The gamma subunit of dissimilatory sulfite reductase posed a problem of mixed chemistry. Its largely helical site set acidic and basic side chains beside nonpolar ones, so a binder had to cover greasy surface while compensating any charged group that it drew out of water.

The target sequence was: MATRTIAGKTVQVNDEGFMTNAAEWTREMAPELAQGEGIAELTPAHWKVIDFCRESASNLDGKSPTLRQITTGTGISTKELFALFPKGPAKKVAKISGLGKPEGCV

The starting binder, a nanobody, was: QLQLVESGGGLVQAGGSLRLSCTASGSTFYMGWFRQGPGKEREFVAYILTKSGTTYYADSVKGRFTISRDNAKNTLYLQMNSLKSEDTAVYYCAAVYFSNGDISMVWGKGTRVTVSS

The two are predicted to dock like this:
């Protein structure tokens, strides 16, 4: 376990870079987290995904939804998700949303 | 399975208003409205997240439509003001919810809105 400062607030992260306490996340952290994932700007489409993941995480033991669960819950296709979050959308969304690693993700 | 019951559709003159309602039989992650106009694909109108209350609107309805939810009644509303002929469509309530260990989506039967000049 390590600490990290994001948007002026100290939060706990694990060795893979996922936040370990979802309650520490604030909306103001998302742009900074996104830049660390190679995403320069969060559009409304990005926020639709982030907000869905935050809303659903309590039913997933604090883990972010899988890619399939995101497509089901948002109506955004897998192709569009890779365009919004290149090179591993489910992991990137989890990190940006301050949630745990998706189930079944390495 | 989650049930959705819609109401409030009808015929209205351009510039008028309608309020659509949709009642869910259980808990949801979010609820929203979609619509399908004559000869068109179904399109997003608005949605609201159940816990946070965060709302999203399609650009074509922003400033004219207001989505809201009464959590005590499990009821979603769409207040439609300044209606235009291009708003004519079947309006579908949709919900996303957790069931049987997974995330599922369900659609209502739809309610027709016709805007006349």
């Amino acid at each position: 376990m390590a600490t990290r400062t994001i948007a002026g607030k100290t939060v706990q992260v694990n060795d893979e870079g996922f936040m370990t306490n979802a309650a520490e996340w604030t909306r103001e952290m998302a742009p900074e987290l996104a830049q660390g994932e190679g995403i320069a700007e969060l559009t409304p489409a990005h926020w639709k995904v982030i907000d869905f993941c935050r809303e659903s995480a309590s039913n997933l033991d604090g883990k972010s939804p899988t890619l399939r669960q995101i497509t089901t819950g948002t109506g955004i296709s897998t192709k569009e998700l890779f365009a919004l979050f290149p090179k591993g959308p489910a992991k990137k969304v989890a990190k940006i949303s301050g949630l745990g690693k998706p189930e079944g993700c390495v | 399975q989650l049930q959705l019951v819609e109401s409030g559709g009808g015929l209205v003159q351009a510039g008028g208003s309608l309020r659509l309602s949709c009642t869910a039989s259980g808990s949801t992650f979010y609820m929203g409205w979609f619509r399908q106009g004559p000869g068109k694909e179904r399109e997003f109108v608005a949605y609201i997240l159940t816990k946070s209350g965060t709302t999203y609107y399609a650009d074509s309805v922003k400033g004219r439509f207001t989505i809201s939810r009464d959590n005590a009644k499990n009821t979603l509303y769409l207040q439609m003001n300044s209606l235009k002929s291009e708003d004519t469509a079947v309006y579908y309530c949709a919900a996303v919810y957790f069931s049987n260990g997974d995330i599922s989506m369900v659609w209502g039967k739809g309610t027709r809105v016709t805007v006349s000049s």

All structures and binding changes described here were predicted by computation, and none was observed experimentally. Residues are numbered sequentially along each chain, without an antibody numbering scheme. Edited residues always belong to the binder, and the partners they touch to the target.

The first design combined Tyr47Val/Phe98Asn/Asp102Leu. Tyr47 had rested against the target's Lys48 and Phe98 against Asn59 and Leu60, while Asp102 had formed a salt bridge with Arg68 and a hydrogen bond with Gln69. When these edits were applied, predicted binding went down, and the start remained the running best. No reliable complex emerged, perhaps because aromatic packing and a charge pair were removed together.

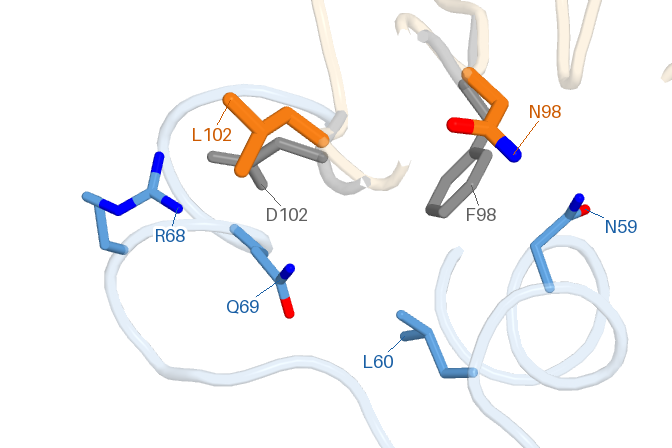
Phe98Asn and Asp102Leu are overlaid on the earlier pose near Asn59, Leu60, Arg68 and Gln69, with old side chains gray, new ones orange and target residues blue. Each close-up shows one of several predicted models, with close polar atoms joined by dashes; the description keeps to bonds found in a majority of the models.

In Phe29Leu/Thr54Arg/Ser104Asn, Phe29 had lain against Ser56 and Asn59, Thr54 had grazed Asp51, and Ser104 had lacked a steady partner. With these edits made, modelled binding rose sharply, and this design became the running best. Leu29 only brushed the target, Asn104 found no lasting contact, and the new arginine lay against the target's Arg27. Arginines can stack despite their like charges, which may have helped, but no single edit could be credited.

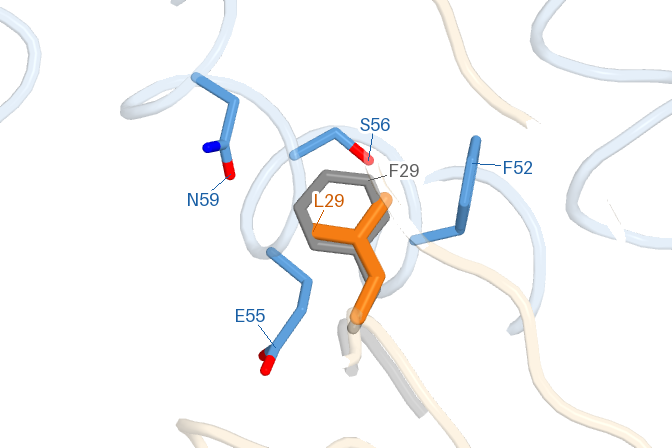
Phe29Leu is shown with target residues Phe52, Glu55, Ser56 and Asn59.

Tyr47Arg/Ser52Thr/Arg54Ser altered the ring on Lys48, a serine whose backbone bonded to Glu55, and the arginine beside Arg27. There was reason to expect weaker binding from this design. Thr52 added a hydrogen bond to Glu55 and Ser54 made one to Asp51, but Arg47 scarcely reached the target, and the binder's Tyr56 lost its bond to Asp51. The new bonds apparently did not repay those losses.

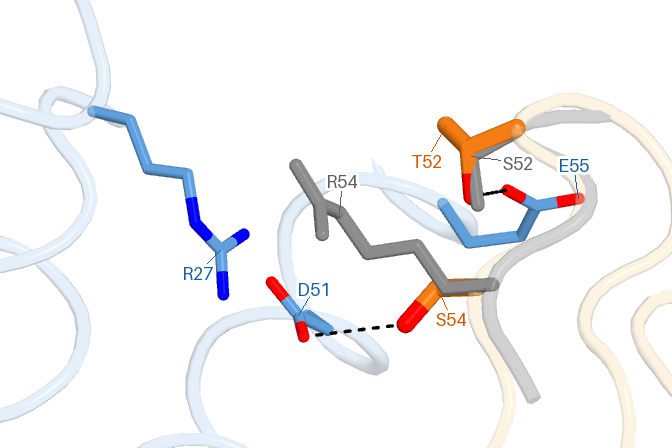
Arg54Ser and Ser52Thr are shown with target residues Arg27, Asp51 and Glu55.

Leu29Asn/Arg54Asn/Asp102Trp replaced a lightly engaged leucine, the neighbour of Arg27 and the charge partner of Arg68. The predicted outcome was a large loss of binding. The binder could not be placed with confidence, and the missing carboxylate was one plausible cause.

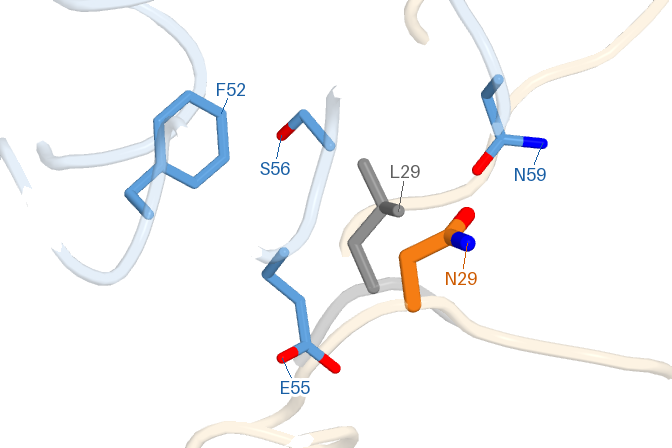
Leu29Asn is overlaid on the earlier pose near target residues Phe52, Glu55, Ser56 and Asn59.

Next came Tyr30Pro/Phe98Leu/Ile103Leu. Tyr30 had touched Phe52 and bonded to the backbone of Gly73, Phe98 had covered Asn59 and Leu60, and Ile103 had met Phe52 and Gln69. Once the edits were applied, computed binding fell steeply. Pro30 kept only Phe52, Leu98 kept only Asn59, and Leu103 lay against Leu60, Pro65 and Gln69. Some packing appeared elsewhere, but the binder lost its Arg68 salt bridge and Arg27 contact, suggesting that altered side-chain shapes had shifted the whole interface.

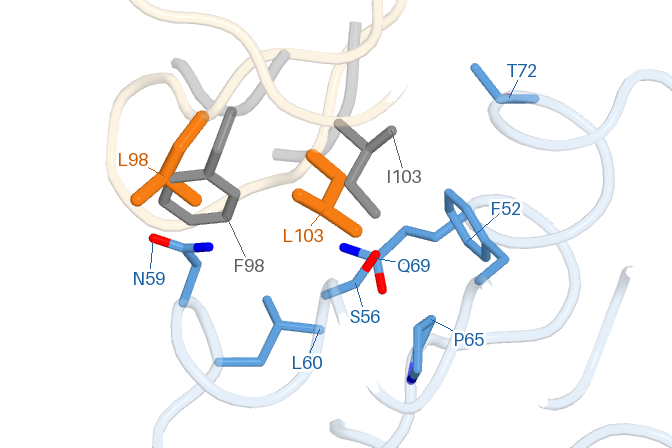
Ile103Leu and Phe98Leu are shown with target residues Phe52, Asn59, Leu60, Pro65 and Gln69.

Tyr47Trp/Lys51Gln/Ile103Ser changed the tyrosine on Lys48, the isoleucine on Phe52 and Gln69, and a lysine that had lain along Glu55 and bonded to both it and Ser58. Making these edits sent predicted binding far down, with no dependable structure. Serine may have been too small and polar to cover the target's phenylalanine.

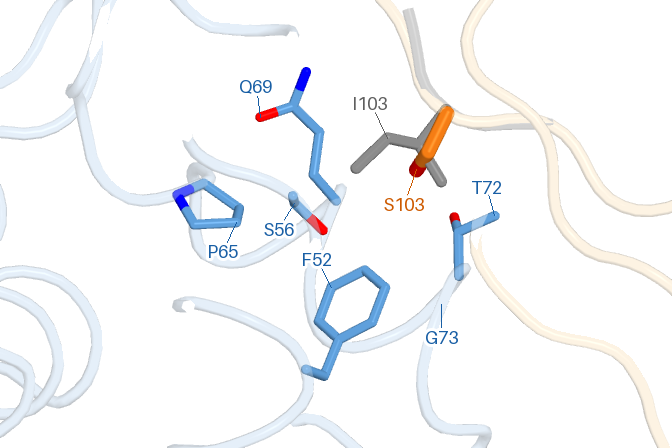
Ile103Ser is overlaid on the earlier pose near target residues Phe52, Pro65 and Gln69.

In Thr50Arg/Arg54Asn/Asp102Asn, the old residues had supplied a backbone bond to Glu55, packing against Arg27 and the salt bridge to Arg68. Much weaker binding was to be expected, and the binder's position was uncertain. Asparagine keeps the size of aspartate without its charge, so charge may have mattered at position 102, though the other edits could also have been responsible.

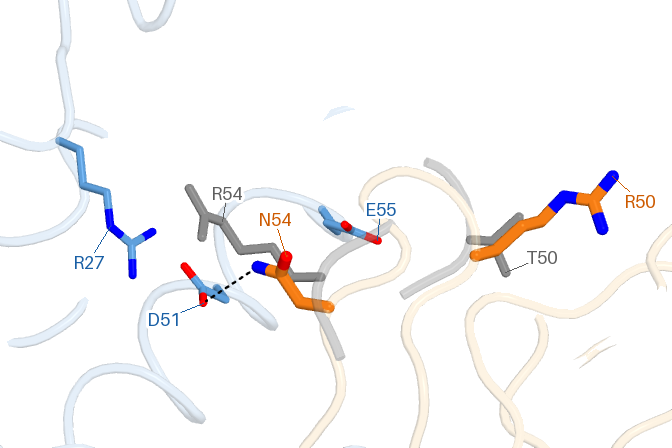
Arg54Asn and Thr50Arg are shown with target residues Arg27, Asp51 and Glu55.

Leu29Met/Leu49Tyr/Arg54Trp exchanged the loosely held Leu29, a leucine lying across Asp51 and Glu55, and the arginine against Arg27. The modelled outcome was a loss of binding. Yet Met29 settled against Phe52 and Ser56, Tyr49 bonded to the backbone of Lys48 and Phe52, and Trp54 covered Arg27 and Asp51. These richer contacts did not explain the result.

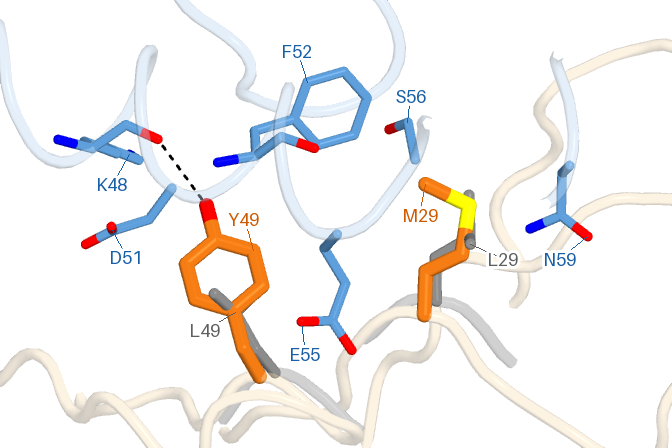
Leu49Tyr and Leu29Met are shown with target residues Lys48, Asp51, Phe52, Glu55 and Ser56.

Leu29Tyr/Tyr47Trp/Asp102Tyr put large rings where the binder had skimmed Phe52, leaned on Lys48 and paired with Arg68. With the edits applied, predicted binding dropped heavily. No trustworthy arrangement was found, leaving crowding and the lost charge pair as possible reasons.

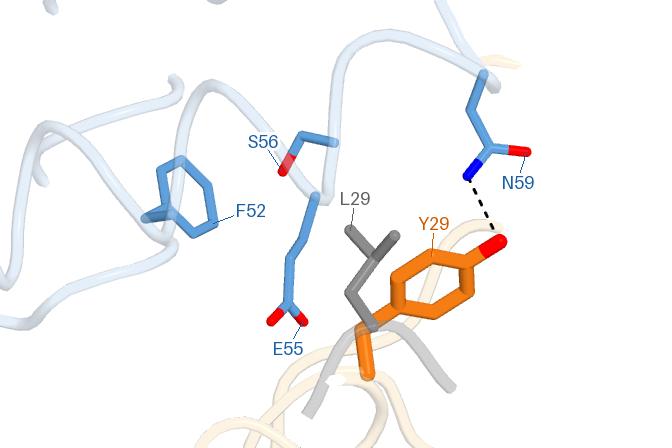
Leu29Tyr is shown with target residues Phe52, Glu55, Ser56 and Asn59.

Tyr30Asp/Thr50Gln/Ser52Thr changed the ring on Phe52 and Gly73, along with residues whose backbones held Glu55. When these edits were made, computed binding went far down and the complex was poorly defined. A carboxylate beside the target's Phe52 would probably have shed water for little return.

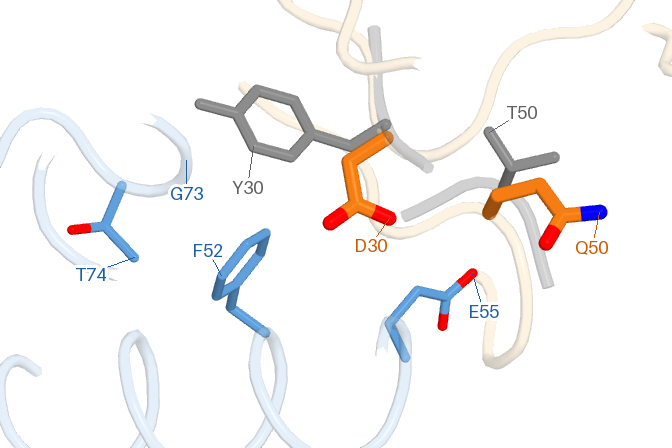
Tyr30Asp and Thr50Gln are overlaid on the earlier pose near target residues Phe52, Glu55 and Gly73.

In Lys51Glu/Arg54Asn/Ile103Gln, the lysine had engaged Glu55 and Ser58, the arginine Arg27, and the isoleucine Phe52 and Gln69. There was reason to expect far weaker binding. Without a credible structure, repulsion from Glu55 and poorer cover for Phe52 could only be suspected.

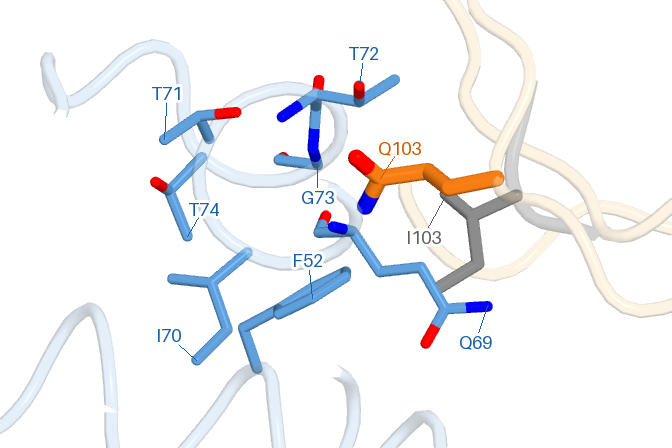
Ile103Gln is overlaid on the earlier pose near target residues Phe52, Gln69 and Thr72.

Tyr30Leu/Lys51Tyr/Arg54Trp replaced the tyrosine on Phe52 and Gly73, the lysine on Glu55 and Ser58, and the arginine on Arg27. The predicted outcome was a large gain in binding, making this the running best. Leu30 kept the Phe52 contact, Tyr51 kept only the backbone bond to Glu55, and Trp54 spanned Arg27 and Asp51. The hydrogen bonds to Gly73 and Ser58 thus seemed dispensable. Leucine may have fitted the nonpolar patch better, although its effect was not isolated.

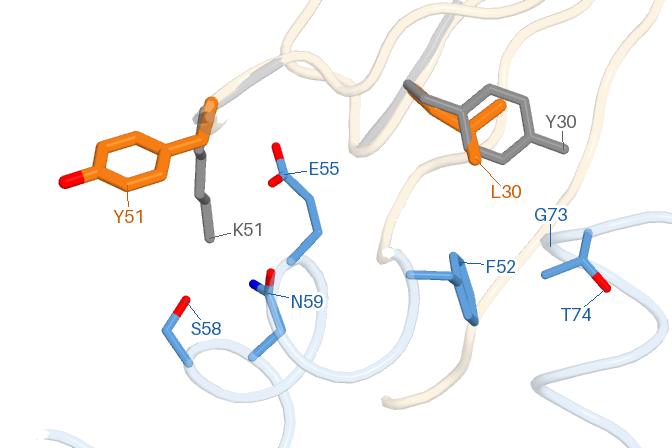
Tyr30Leu and Lys51Tyr are shown with target residues Phe52, Glu55, Ser58 and Gly73.

Trp54Arg/Val96Ala/Asn104Glu followed, altering the tryptophan over Arg27 and Asp51, a valine against Gly73 and an asparagine just reaching Thr72. When it was applied, modelled binding fell sharply. Each new residue kept the same partners, and the binder's Phe44 and Met105 gained packing, so the contacts explained little. The smaller alanine or the added charges may have carried a cost.

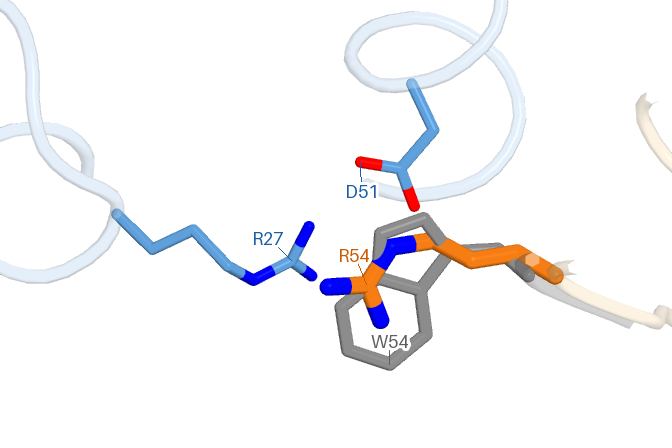
Trp54Arg is shown with target residues Arg27 and Asp51.

In Ser52Glu/Tyr56Trp/Asp102Thr, Ser52 had bonded to Glu55, Tyr56 had touched Lys48 and bonded to Asp51, and Asp102 had held Arg68 and Gln69. These edits drove predicted binding far down and left no convincing complex. An acid placed beside Glu55, a missing hydroxyl and a missing salt bridge could each have contributed.

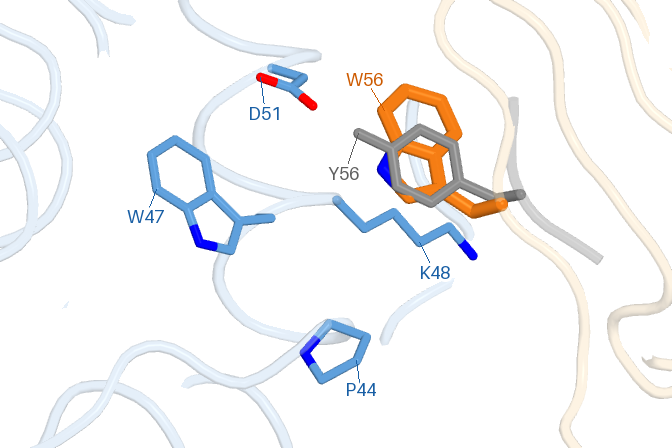
Tyr56Trp is shown with target residues Pro44, Trp47, Lys48 and Asp51.

Tyr51Lys/Ser52Gln/Trp54Arg changed residues hydrogen-bonded to Glu55, together with the tryptophan on Arg27 and Asp51. There was reason to expect stronger binding, and the design became the running best. Lys51 again lay along Glu55 and bonded to Ser58, while the binder's Arg54 touched Arg27 and Asp51. Gln52 kept the bonds to Glu55 and also reached the backbone of Asp51. This wider polar network plausibly outweighed the packing that the binder's Tyr56 lost against Asp51.

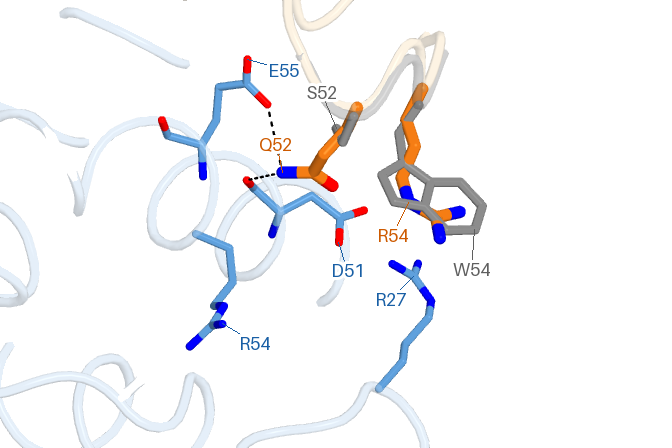
Trp54Arg and Ser52Gln are shown with the target's Arg27, Asp51, Arg54 and Glu55.

Leu29Gly/Leu30Thr/Gln52Tyr replaced the leucines on Ser56 and Phe52 and the glutamine linking Asp51 with Glu55. The computed outcome was a large loss of binding. Gly29 and Tyr52 merely grazed Glu55, and Thr30 bonded to it instead of covering Phe52. Extra packing by the binder's Phe44 and Tyr56 apparently could not replace the leucines and the glutamine's bonds.

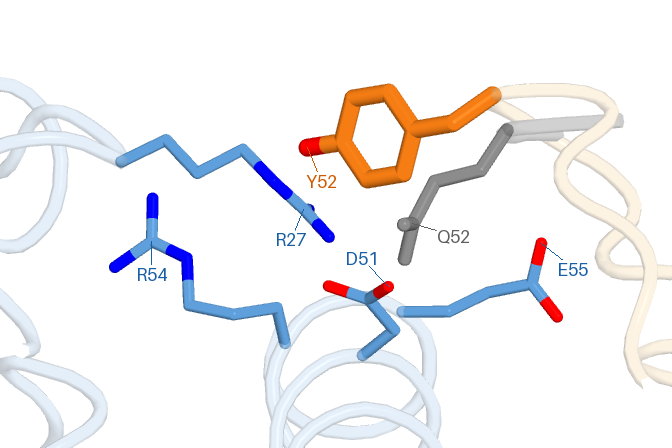
Gln52Tyr is shown with the target's Arg27, Asp51, Arg54 and Glu55.

Gln52Ser/Asn104Pro/Met105Gln altered the same glutamine and residues that had lightly touched Thr72. With these edits applied, predicted binding went steeply down. Ser52 held Glu55 but not the Asp51 backbone, Pro104 had no steady partner, and Gln105 rested on Thr72. The binder's Leu29 left Ser56 as its Leu30 reached Gly73. Because serine had served in earlier running bests, a loop constrained by proline may have shared the blame.

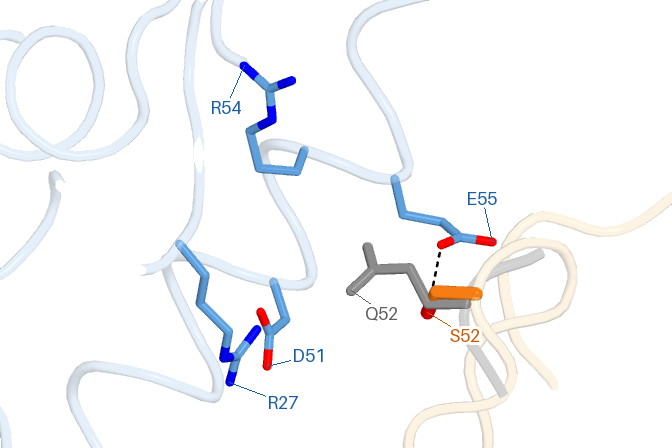
Gln52Ser is shown with the target's Arg27, Asp51, Arg54 and Glu55.

In Leu29Asp/Leu30Asn/Asp102Asn, the leucines had covered Ser56 and Phe52, and the aspartate had held Arg68 and Gln69. Making these edits greatly lowered modelled binding, and no reliable placement remained. The likely cause was the joint removal of nonpolar cover and a charge pair.

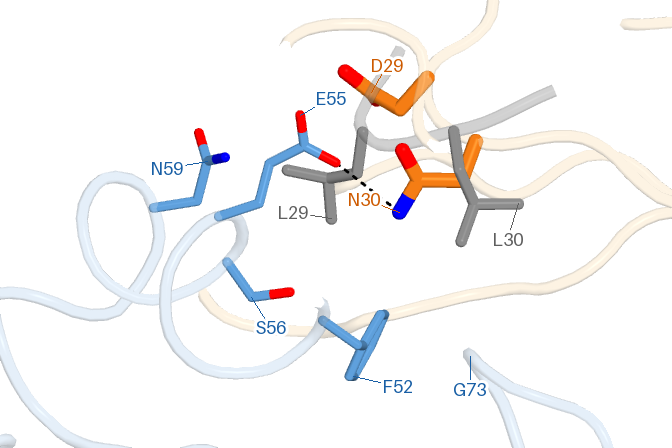
Leu30Asn and Leu29Asp are shown with target residues Phe52, Glu55, Ser56 and Gly73.

The best design overall was the one produced by Tyr51Lys/Ser52Gln/Trp54Arg. It differed from the start by Phe29Leu/Tyr30Leu/Ser52Gln/Thr54Arg/Ser104Asn and was predicted to bind far better, through a confidently modelled interface.

Its sequence was: QLQLVESGGGLVQAGGSLRLSCTASGSTLLMGWFRQGPGKEREFVAYILTKQGRTYYADSVKGRFTISRDNAKNTLYLQMNSLKSEDTAVYYCAAVYFSNGDINMVWGKGTRVTVSS

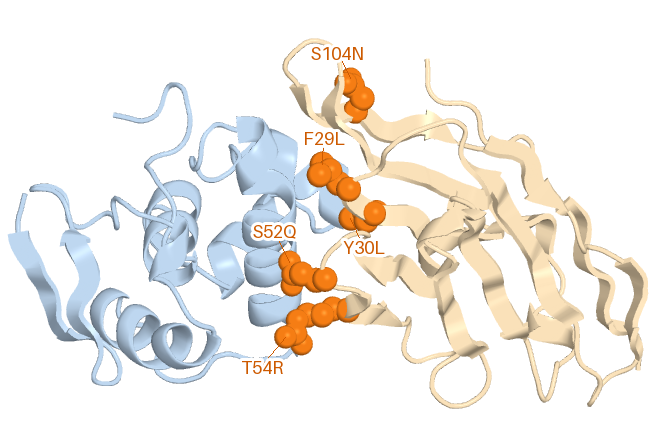
The final complex is shown with the target pale blue, the binder pale orange and the side chains that differ from the start as orange spheres.

The predictions favored a binder that covered the target's nonpolar surface with well-fitted side chains: Leu30 and Ile103 on Phe52, Leu29 alongside on Ser56, Val96 on Gly73, and Phe98 on Asn59 and Leu60. Around these they favored Asp102 paired with Arg68 and Gln69, Tyr47 and Tyr56 against Lys48, and Leu49 across Asp51 and Glu55. The backbone of binder positions 50 to 52 held Glu55, with Lys51 extending the hydrogen bonds to Ser58, and Gln52 and Tyr56 to Asp51. Position 51 also accepted tyrosine, and position 54 appeared to suit a large side chain against Arg27, either arginine or tryptophan depending on the accompanying edits.

Since the edits always came in groups, each preference remained an inference. The predictions went against every design that replaced Asp102, Ile103, Tyr47 or Thr50, put an acid at position 51 or 52 beside the target's Glu55, or placed small polar residues at position 29 or 30.